The target is a bacterial protein of the SMP-30/gluconolactonase/LRE family, or possibly one domain of it, with this sequence: MYYIDTMVHNVRAFDYDNASGDISHERVVIPESQEMRMPDGMAIDADGNLWVAHFGGGCVRCWNPHTGQLIDQIDLPAKQITSCAFGGAELDTLFITSAAIGLDAAALAKQPLAGSLFAVKPGVRGVPTYRFAG

The starting design is a 75-residue minibinder: RREIFAFSVDADGEAFAALVTDPAALARYAAEREDSPPVEFVFDPDTGDDYVRAGRYLFRIREDEDDNYYAVRVR

Structure prediction before any mutation:
Amino acid sequence: MYYIDTMVHNVRAFDYDNASGDISHERVVIPESQEMRMPDGMAIDADGNLWVAHFGGGCVRCWNPHTGQLIDQIDLPAKQITSCAFGGAELDTLFITSAAIGLDAAALAKQPLAGSLFAVKPGVRGVPTYRFAG
Amino acid sequence: RREIFAFSVDADGEAFAALVTDPAALARYAAEREDSPPVEFVFDPDTGDDYVRAGRYLFRIREDEDDNYYAVRVR
């Protein structure tokens, strides 16, 4: 049996009822580096591989989640890739969002399509996203 | 070689889709960039429909017989 003095902290304000009942989600530290913010930008395909949006990386990458191997990459004419999802009547289209927020005029001149929605057929179909428990 | 299309909505709510390498699309987007609302997608698993929200506008994405994308305004 565990108990912990309740502590409200600026670093990790959370409520323990025995640390073991905690979900390990709070530890997402937002570093000042350009570390990618996962997993909001992920989609799974019919082969069980993960397509991951790389914010600041200008791409979506496909990974085998069991081996960690990079299988495929789609480069986009915008750096700030925010998410992706499969769609279309056959789920054969990967839709990819991007953001223009925070880009100054010089950066926007280099990325005229920042903030666009992109569509591409990656060669594999998705699965309905509603089927995945979070 | 996979073709990539960009979808955008101008300040008047007119939607367009074009290849990311299309110079006319790039010029149009650059001219209207500050007035274009952010674009986000919504997939409805019950109907299988794809929707795009751009500000207050809602669009459905369609493909023609040549696999070109276009948008039809819904609201």

The site is a largely hydrophobic stretch of the target's β-sheet and the loops beside it. The binder's first strand pairs with a target strand, with backbone hydrogen bonds from binder Phe5 to target Ala119 and from binder Phe7 to target Leu117. On one side, binder Ile4, Ala6, Val20 and the first helix cover a patch around the target's Leu113 and Phe118. On the other, the binder's sheet lies over the target's Ala85, Thr93, Phe95 and Leu117.

All structures and outcomes here come from computation, and none has been measured. Each design is compared with the reference, the best design so far, which at first is the starting sequence.

The first design carries Phe7Asn. Besides its backbone bond, the binder's Phe7 rests its ring on target Leu117. The design ranks far worse, and no reliable pose emerges, so there are no new contacts to read. A small polar amide is probably a poor fit for this hydrophobic spot.

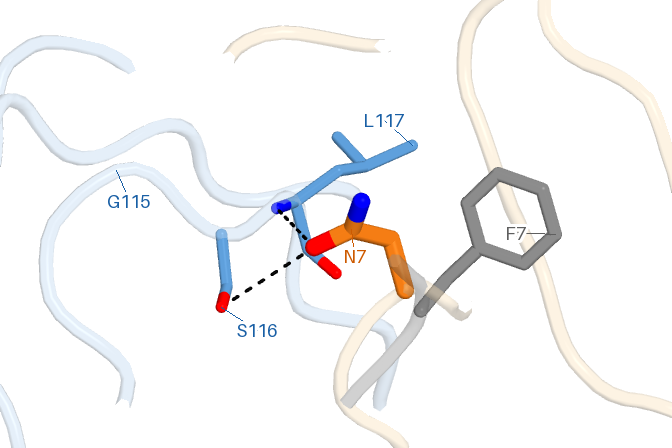
Phe7Asn near target Gly115, Ser116 and Leu117, with the old side chain gray, the new one orange and the target's residues blue. Each close-up shows one of several predicted models, with close polar atoms joined by dashes; the text goes by what most predictions agree on, which may be fewer bonds.

Phe7Val replaces the same ring on target Leu117 with a small, branched hydrocarbon. It scores about level with the reference. Valine keeps the backbone bond but gives up the side-chain packing, while elsewhere binder Arg33 gains a hydrogen bond and Asp50 and Tyr69 lose theirs. The ring appears dispensable if its replacement is nonpolar and suits a strand.

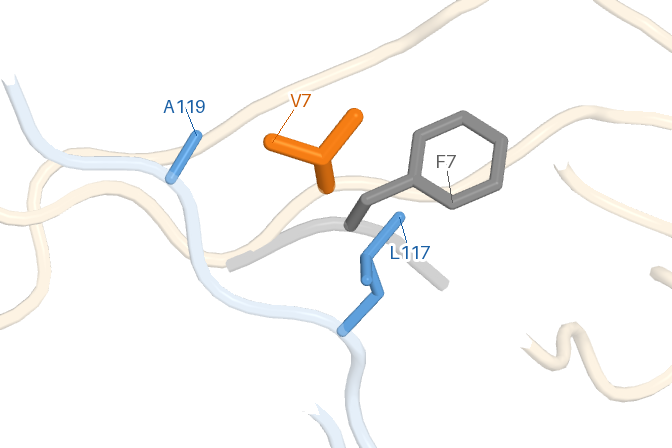
Phe7Val with target Leu117 and Ala119.

Phe41Met edits the binder's third strand, where phenylalanine touches target Ala85, Phe95 and Leu117. The ranking hardly moves. Methionine still reaches Phe95 and Leu117, though not Ala85, and binder Asp50 loses its contacts. A long, flexible hydrophobic chain seems able to do most of the ring's work.

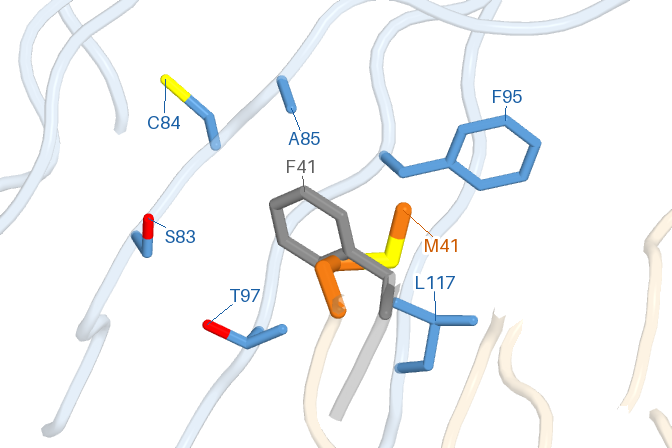
Phe41Met among target residues including Ala85, Phe95, Thr97 and Leu117.

Further along that strand, Phe43Trp enlarges a ring that lies against target Gly87 and Leu91. Predicted binding is essentially unchanged. Tryptophan meets the target's Tyr130 and Arg131 instead, apparently trading one surface for another of similar value.

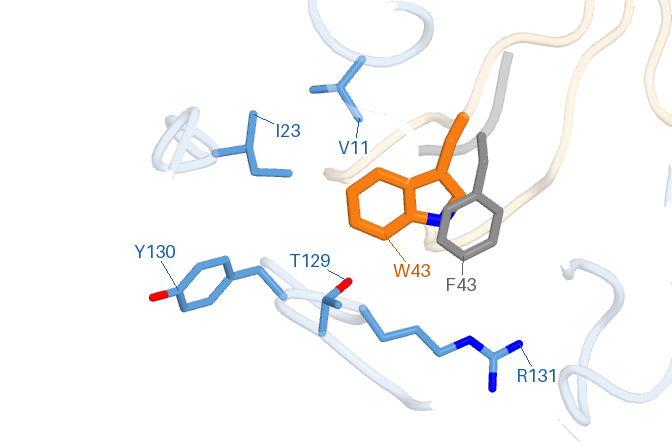
Phe43Trp near target Thr129, Tyr130 and Arg131, with the old binder laid onto the new pose.

Glu3Gln removes a charge from a binder residue that only grazes target Ala119 and Val120. The edit is computed to be neutral. Glutamine brushes those residues and the target's Lys121, so the position is probably too peripheral for its charge to matter. Binder Asp50 again loses its contacts at no evident cost.

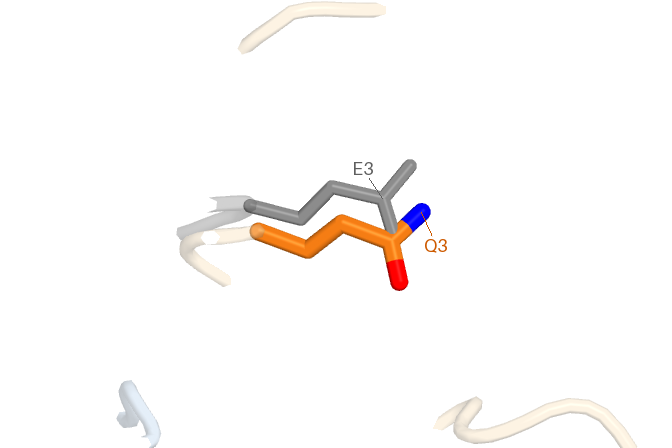
Glu3Gln, with no target residue close enough to be drawn.

Ala6Ile adds bulk in the pairing strand, where the binder's alanine faces target Leu113 and Phe118. This design ranks alongside the reference. Isoleucine keeps both contacts and also touches target Ser116. There is evidently room for a larger side chain, but filling it earns nothing.

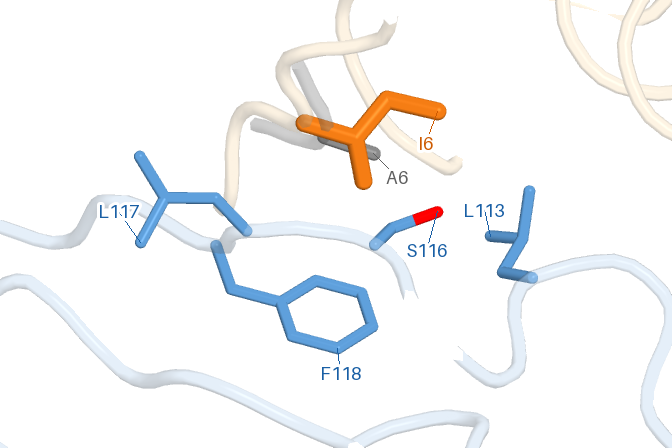
Ala6Ile with target Leu113, Ser116, Leu117 and Phe118.

Tyr69Phe takes the hydroxyl off a ring in the binder's sixth strand that sits on target Thr93 and Ala119 and hydrogen-bonds to Thr93. The design ranks better and becomes the reference. Phenylalanine retains the packing without the hydrogen bond. A partly buried hydroxyl has to shed water, and here its bond may not repay that cost.

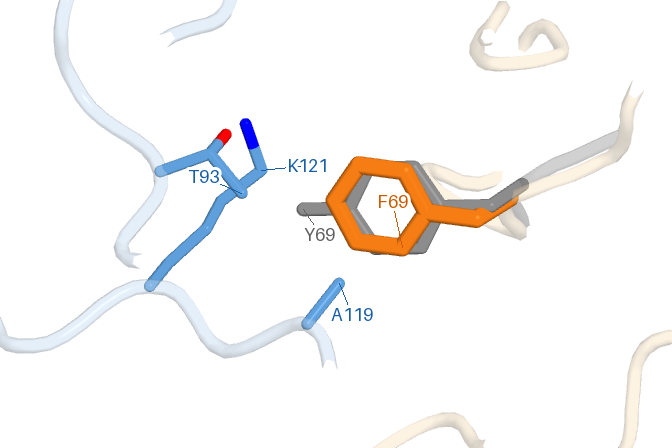
Tyr69Phe with target Thr93, Ala119 and Lys121.

Glu63Gln neutralizes a residue in the binder's fifth strand that forms a salt bridge with target Lys121 but also lies near the negative Asp92. The score stays about the same. Glutamine hydrogen-bonds to Lys121, and the weaker attraction is plausibly offset by relief from the repulsion.

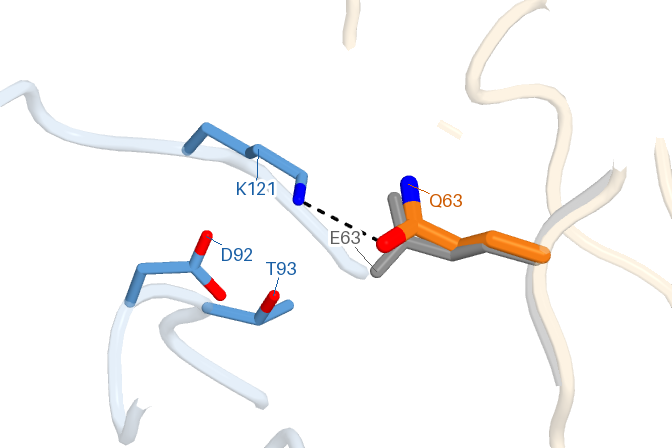
Glu63Gln with target Asp92, Thr93 and Lys121.

Phe5Leu alters a binder residue whose contact is the backbone bond to target Ala119. Predicted binding is weaker. The bond survives with leucine, so the contacts do not explain the loss. The ring may support the binder's own core, or hold the strand in shape better than leucine does.

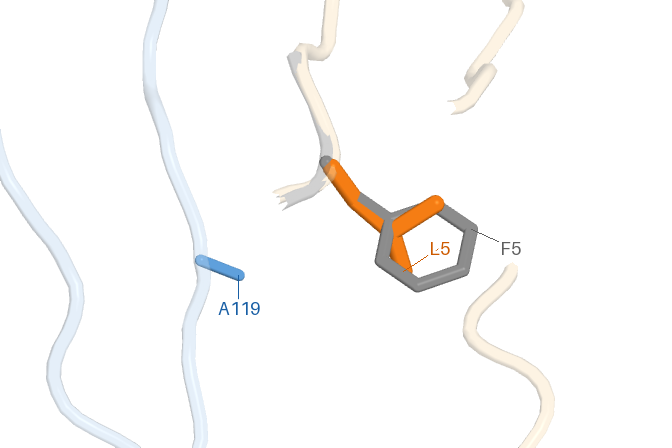
Phe5Leu beside target Ala119.

Ala6Pro returns to the binder alanine that faces target Leu113 and Phe118. It scores far below the reference, and the complex cannot be modelled with confidence. Since isoleucine fits here, size is an unlikely cause. Proline lacks an amide hydrogen and restricts the backbone, so it probably distorts the strand between the residues that pair with the target.

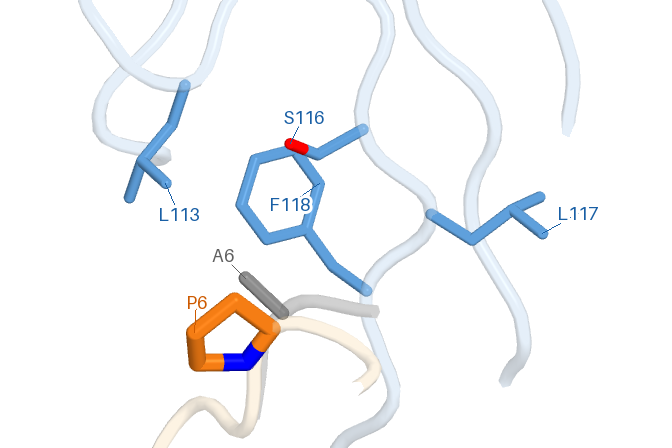
Ala6Pro with target Leu113, Ser116, Leu117 and Phe118.

Phe7Tyr adds a hydroxyl to the binder ring that, in this reference, touches both Leu117 and Ala119 of the target. The edit is computed to be strongly unfavorable. Tyrosine keeps the backbone bond and the Leu117 packing, but the Ala119 contact goes, as does that of binder Arg33 with target Pro112. Taken with asparagine and valine, this suggests a spot that tolerates lost bulk but rejects a polar group.

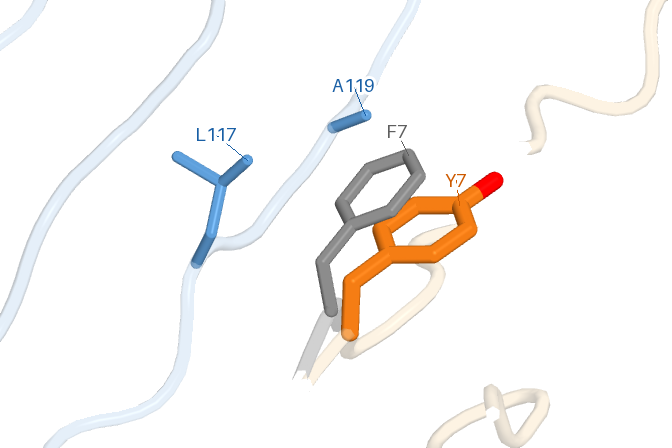
Phe7Tyr with target Leu117 and Ala119, the old binder laid onto the new pose.

Phe69Val shrinks the binder side chain covering target Thr93 and Ala119. The design ranks worse. Valine only skims target Phe95, the pose shifts, and binder Ala6 and Val20 come away from target Leu113. The ring's reach seems to help seat the whole binder.

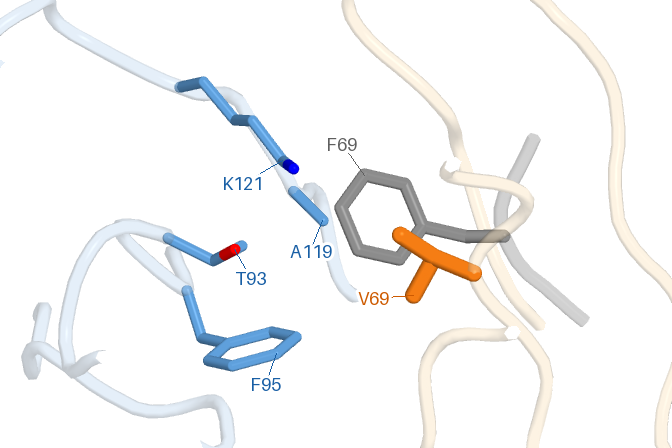
Phe69Val with target Thr93, Phe95, Ala119 and Lys121.

Phe41Val shortens the binder residue that spans target Ala85, Phe95 and Leu117. It scores below the reference. Valine touches Thr97 and Leu117 but reaches neither Ala85 nor Phe95. Methionine keeps Phe95 and holds its rank, so the likely requirement is enough hydrophobic length to reach that ring.

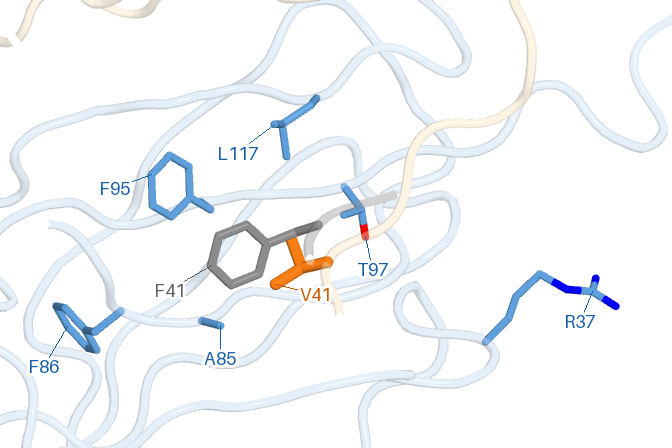
Phe41Val among target residues including Ala85, Phe95, Thr97 and Leu117.

Asp35Pro falls in the loop after the binder's first helix, where aspartate has no lasting contact with the target. Predicted binding is stronger, and this design is the new reference, carrying Phe69 with it. Proline makes no steady contact either. Elsewhere, binder Phe43 gains packing on target Gly87 and Glu63 no longer crowds target Asp92, while Val20 and Arg33 lose some packing. Stiffening the loop may favor the bound shape, though losing the charge could also contribute.

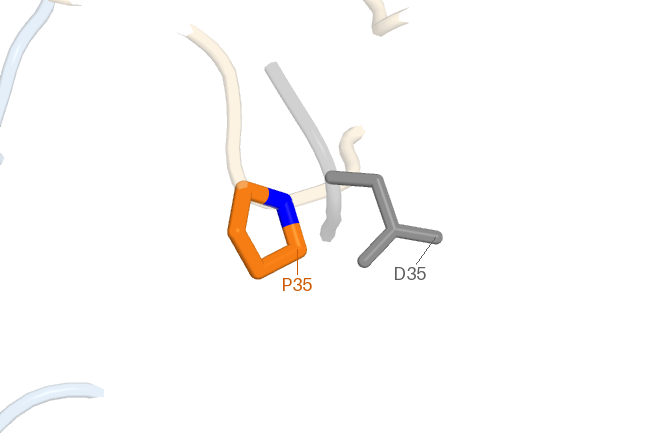
Asp35Pro, with the old binder laid onto the new pose and no target residue near enough to be drawn.

Ala30Phe puts a ring on the binder's first helix, where alanine just brushes target Pro112. The ranking is little changed. Phenylalanine lies against Pro112 and Leu113, but binder Tyr29 loses its hydrogen bond to target Ser116, and Arg33 loses those to the backbone of target Pro112 and Ala114. The added packing and lost bonds appear to cancel.

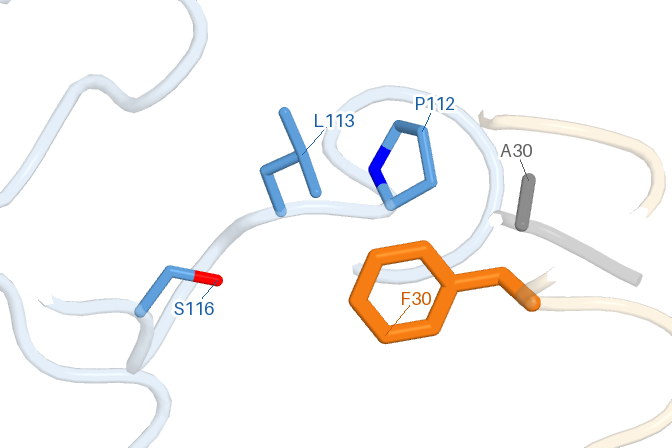
Ala30Phe with target Pro112, Leu113 and Ser116, the old binder laid onto the new pose.

Phe7Tyr is now made in the reference containing Pro35, where the binder's ring rests on target Leu117. The design ranks far worse. Tyrosine preserves that packing and the backbone bond, while binder Val20 regains target Leu113 and Glu63 returns toward target Asp92. These shifts hardly account for so large a drop, and the repeat points to the hydroxyl itself, perhaps buried without a partner.

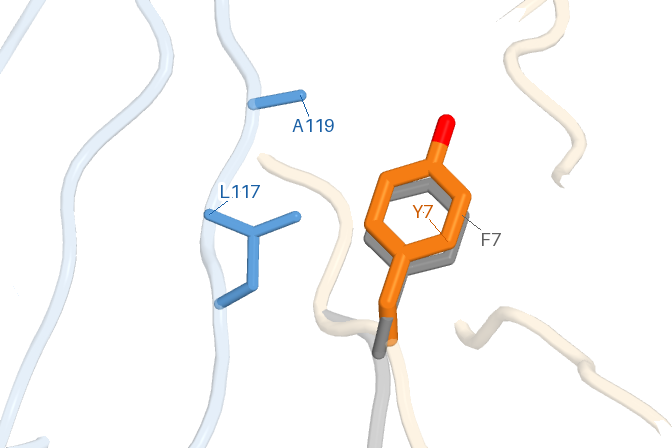
Phe7Tyr beside target Leu117 and Ala119.

Val9Pro sits at the end of the binder's first strand, where valine has no persistent target contact. This design scores above the reference and replaces it. Proline also stays clear of the target, but neighboring Ser8 now hydrogen-bonds to target Ser116 in place of binder Tyr29. Tyr29 gains packing on target Pro112 and binder Val20 on Leu113, while binder Val39 leaves Leu117. Lying beyond the paired segment, this proline may fix the strand's exit without disturbing the pairing.

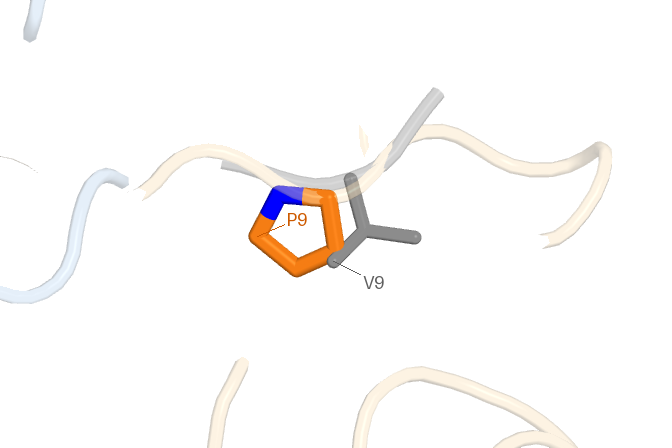
Val9Pro, with no target residue close enough to be shown.

Phe59Tyr adds a hydroxyl in the binder's fifth strand, at a residue with no steady hold on the target. The edit is computed to be unfavorable. Tyrosine gains no such contact, and the preceding rearrangement partly reverses: target Ser116 bonds to binder Tyr29 instead of Ser8, and binder Tyr29 and Ala30 stop packing on target Pro112. The hydroxyl may disturb the binder's interior and affect the interface indirectly.

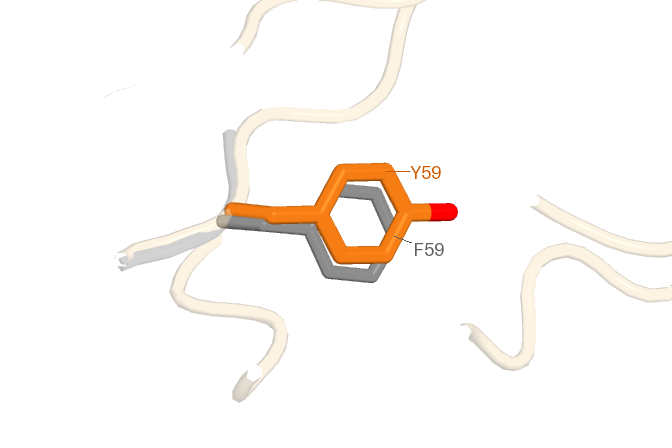
Phe59Tyr, with no target residue within drawing distance.

Glu65Asp shortens an acidic side chain in a binder loop that makes no consistent contact with the target. Predicted binding is weaker. Aspartate makes none either, and the contacts offer no explanation, although a change in the loop's preferred shape is possible.

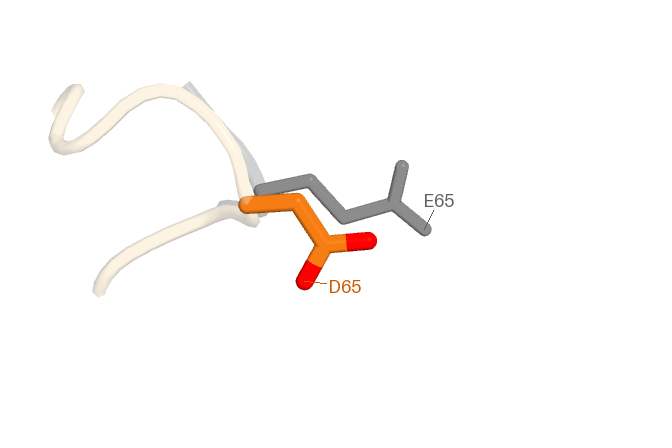
Glu65Asp, with no target residue near enough to be shown.

The best design overall combines Tyr69Phe, Asp35Pro and Val9Pro. It ranks far better than the start, and its interface is predicted with confidence. Its sequence is: RREIFAFSPDADGEAFAALVTDPAALARYAAEREPSPPVEFVFDPDTGDDYVRAGRYLFRIREDEDDNFYAVRVR

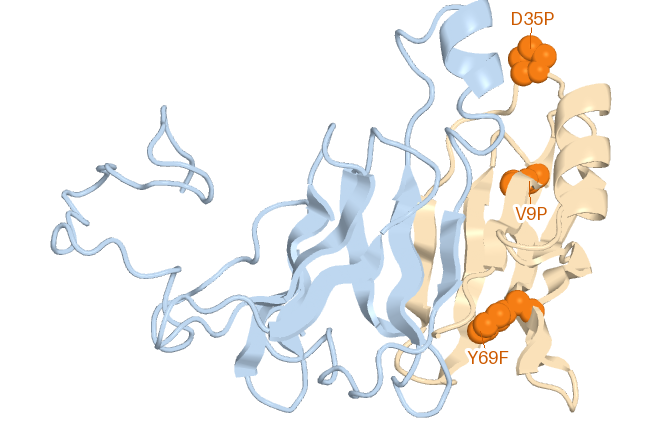
The final complex, with the target pale blue, the binder pale orange and the side chains that differ from the start as orange spheres.

For this target, the predictions favor an undistorted binder strand whose positions 5 and 7 pair with target Ala119 and Leu117. Phenylalanine is preferred to leucine at 5, position 6 accepts alanine or isoleucine, and 7 needs a nonpolar side chain such as phenylalanine or valine. Across the sheet, they favor a long hydrophobic residue at binder position 41 to reach target Phe95, and phenylalanine at 69 over target Thr93 and Ala119.

The final model also has binder Ile4, Val20, Leu26 and Tyr29 covering the patch around target Leu113 and Phe118, and binder Arg2 in a salt bridge with target Asp72, though no edit tests these. Proline is favored at binder positions 9 and 35, just off the interface, probably for its rigidity. Extra bulk at 6, 30 or 43 and removal of the charge at 3 or 63 bring no computed gain. In the binder, the predictions argue against proline at 6, polar groups at 7, tyrosine at 59 or 69, a side chain as short as valine at 41 or 69, and aspartate in place of Glu65.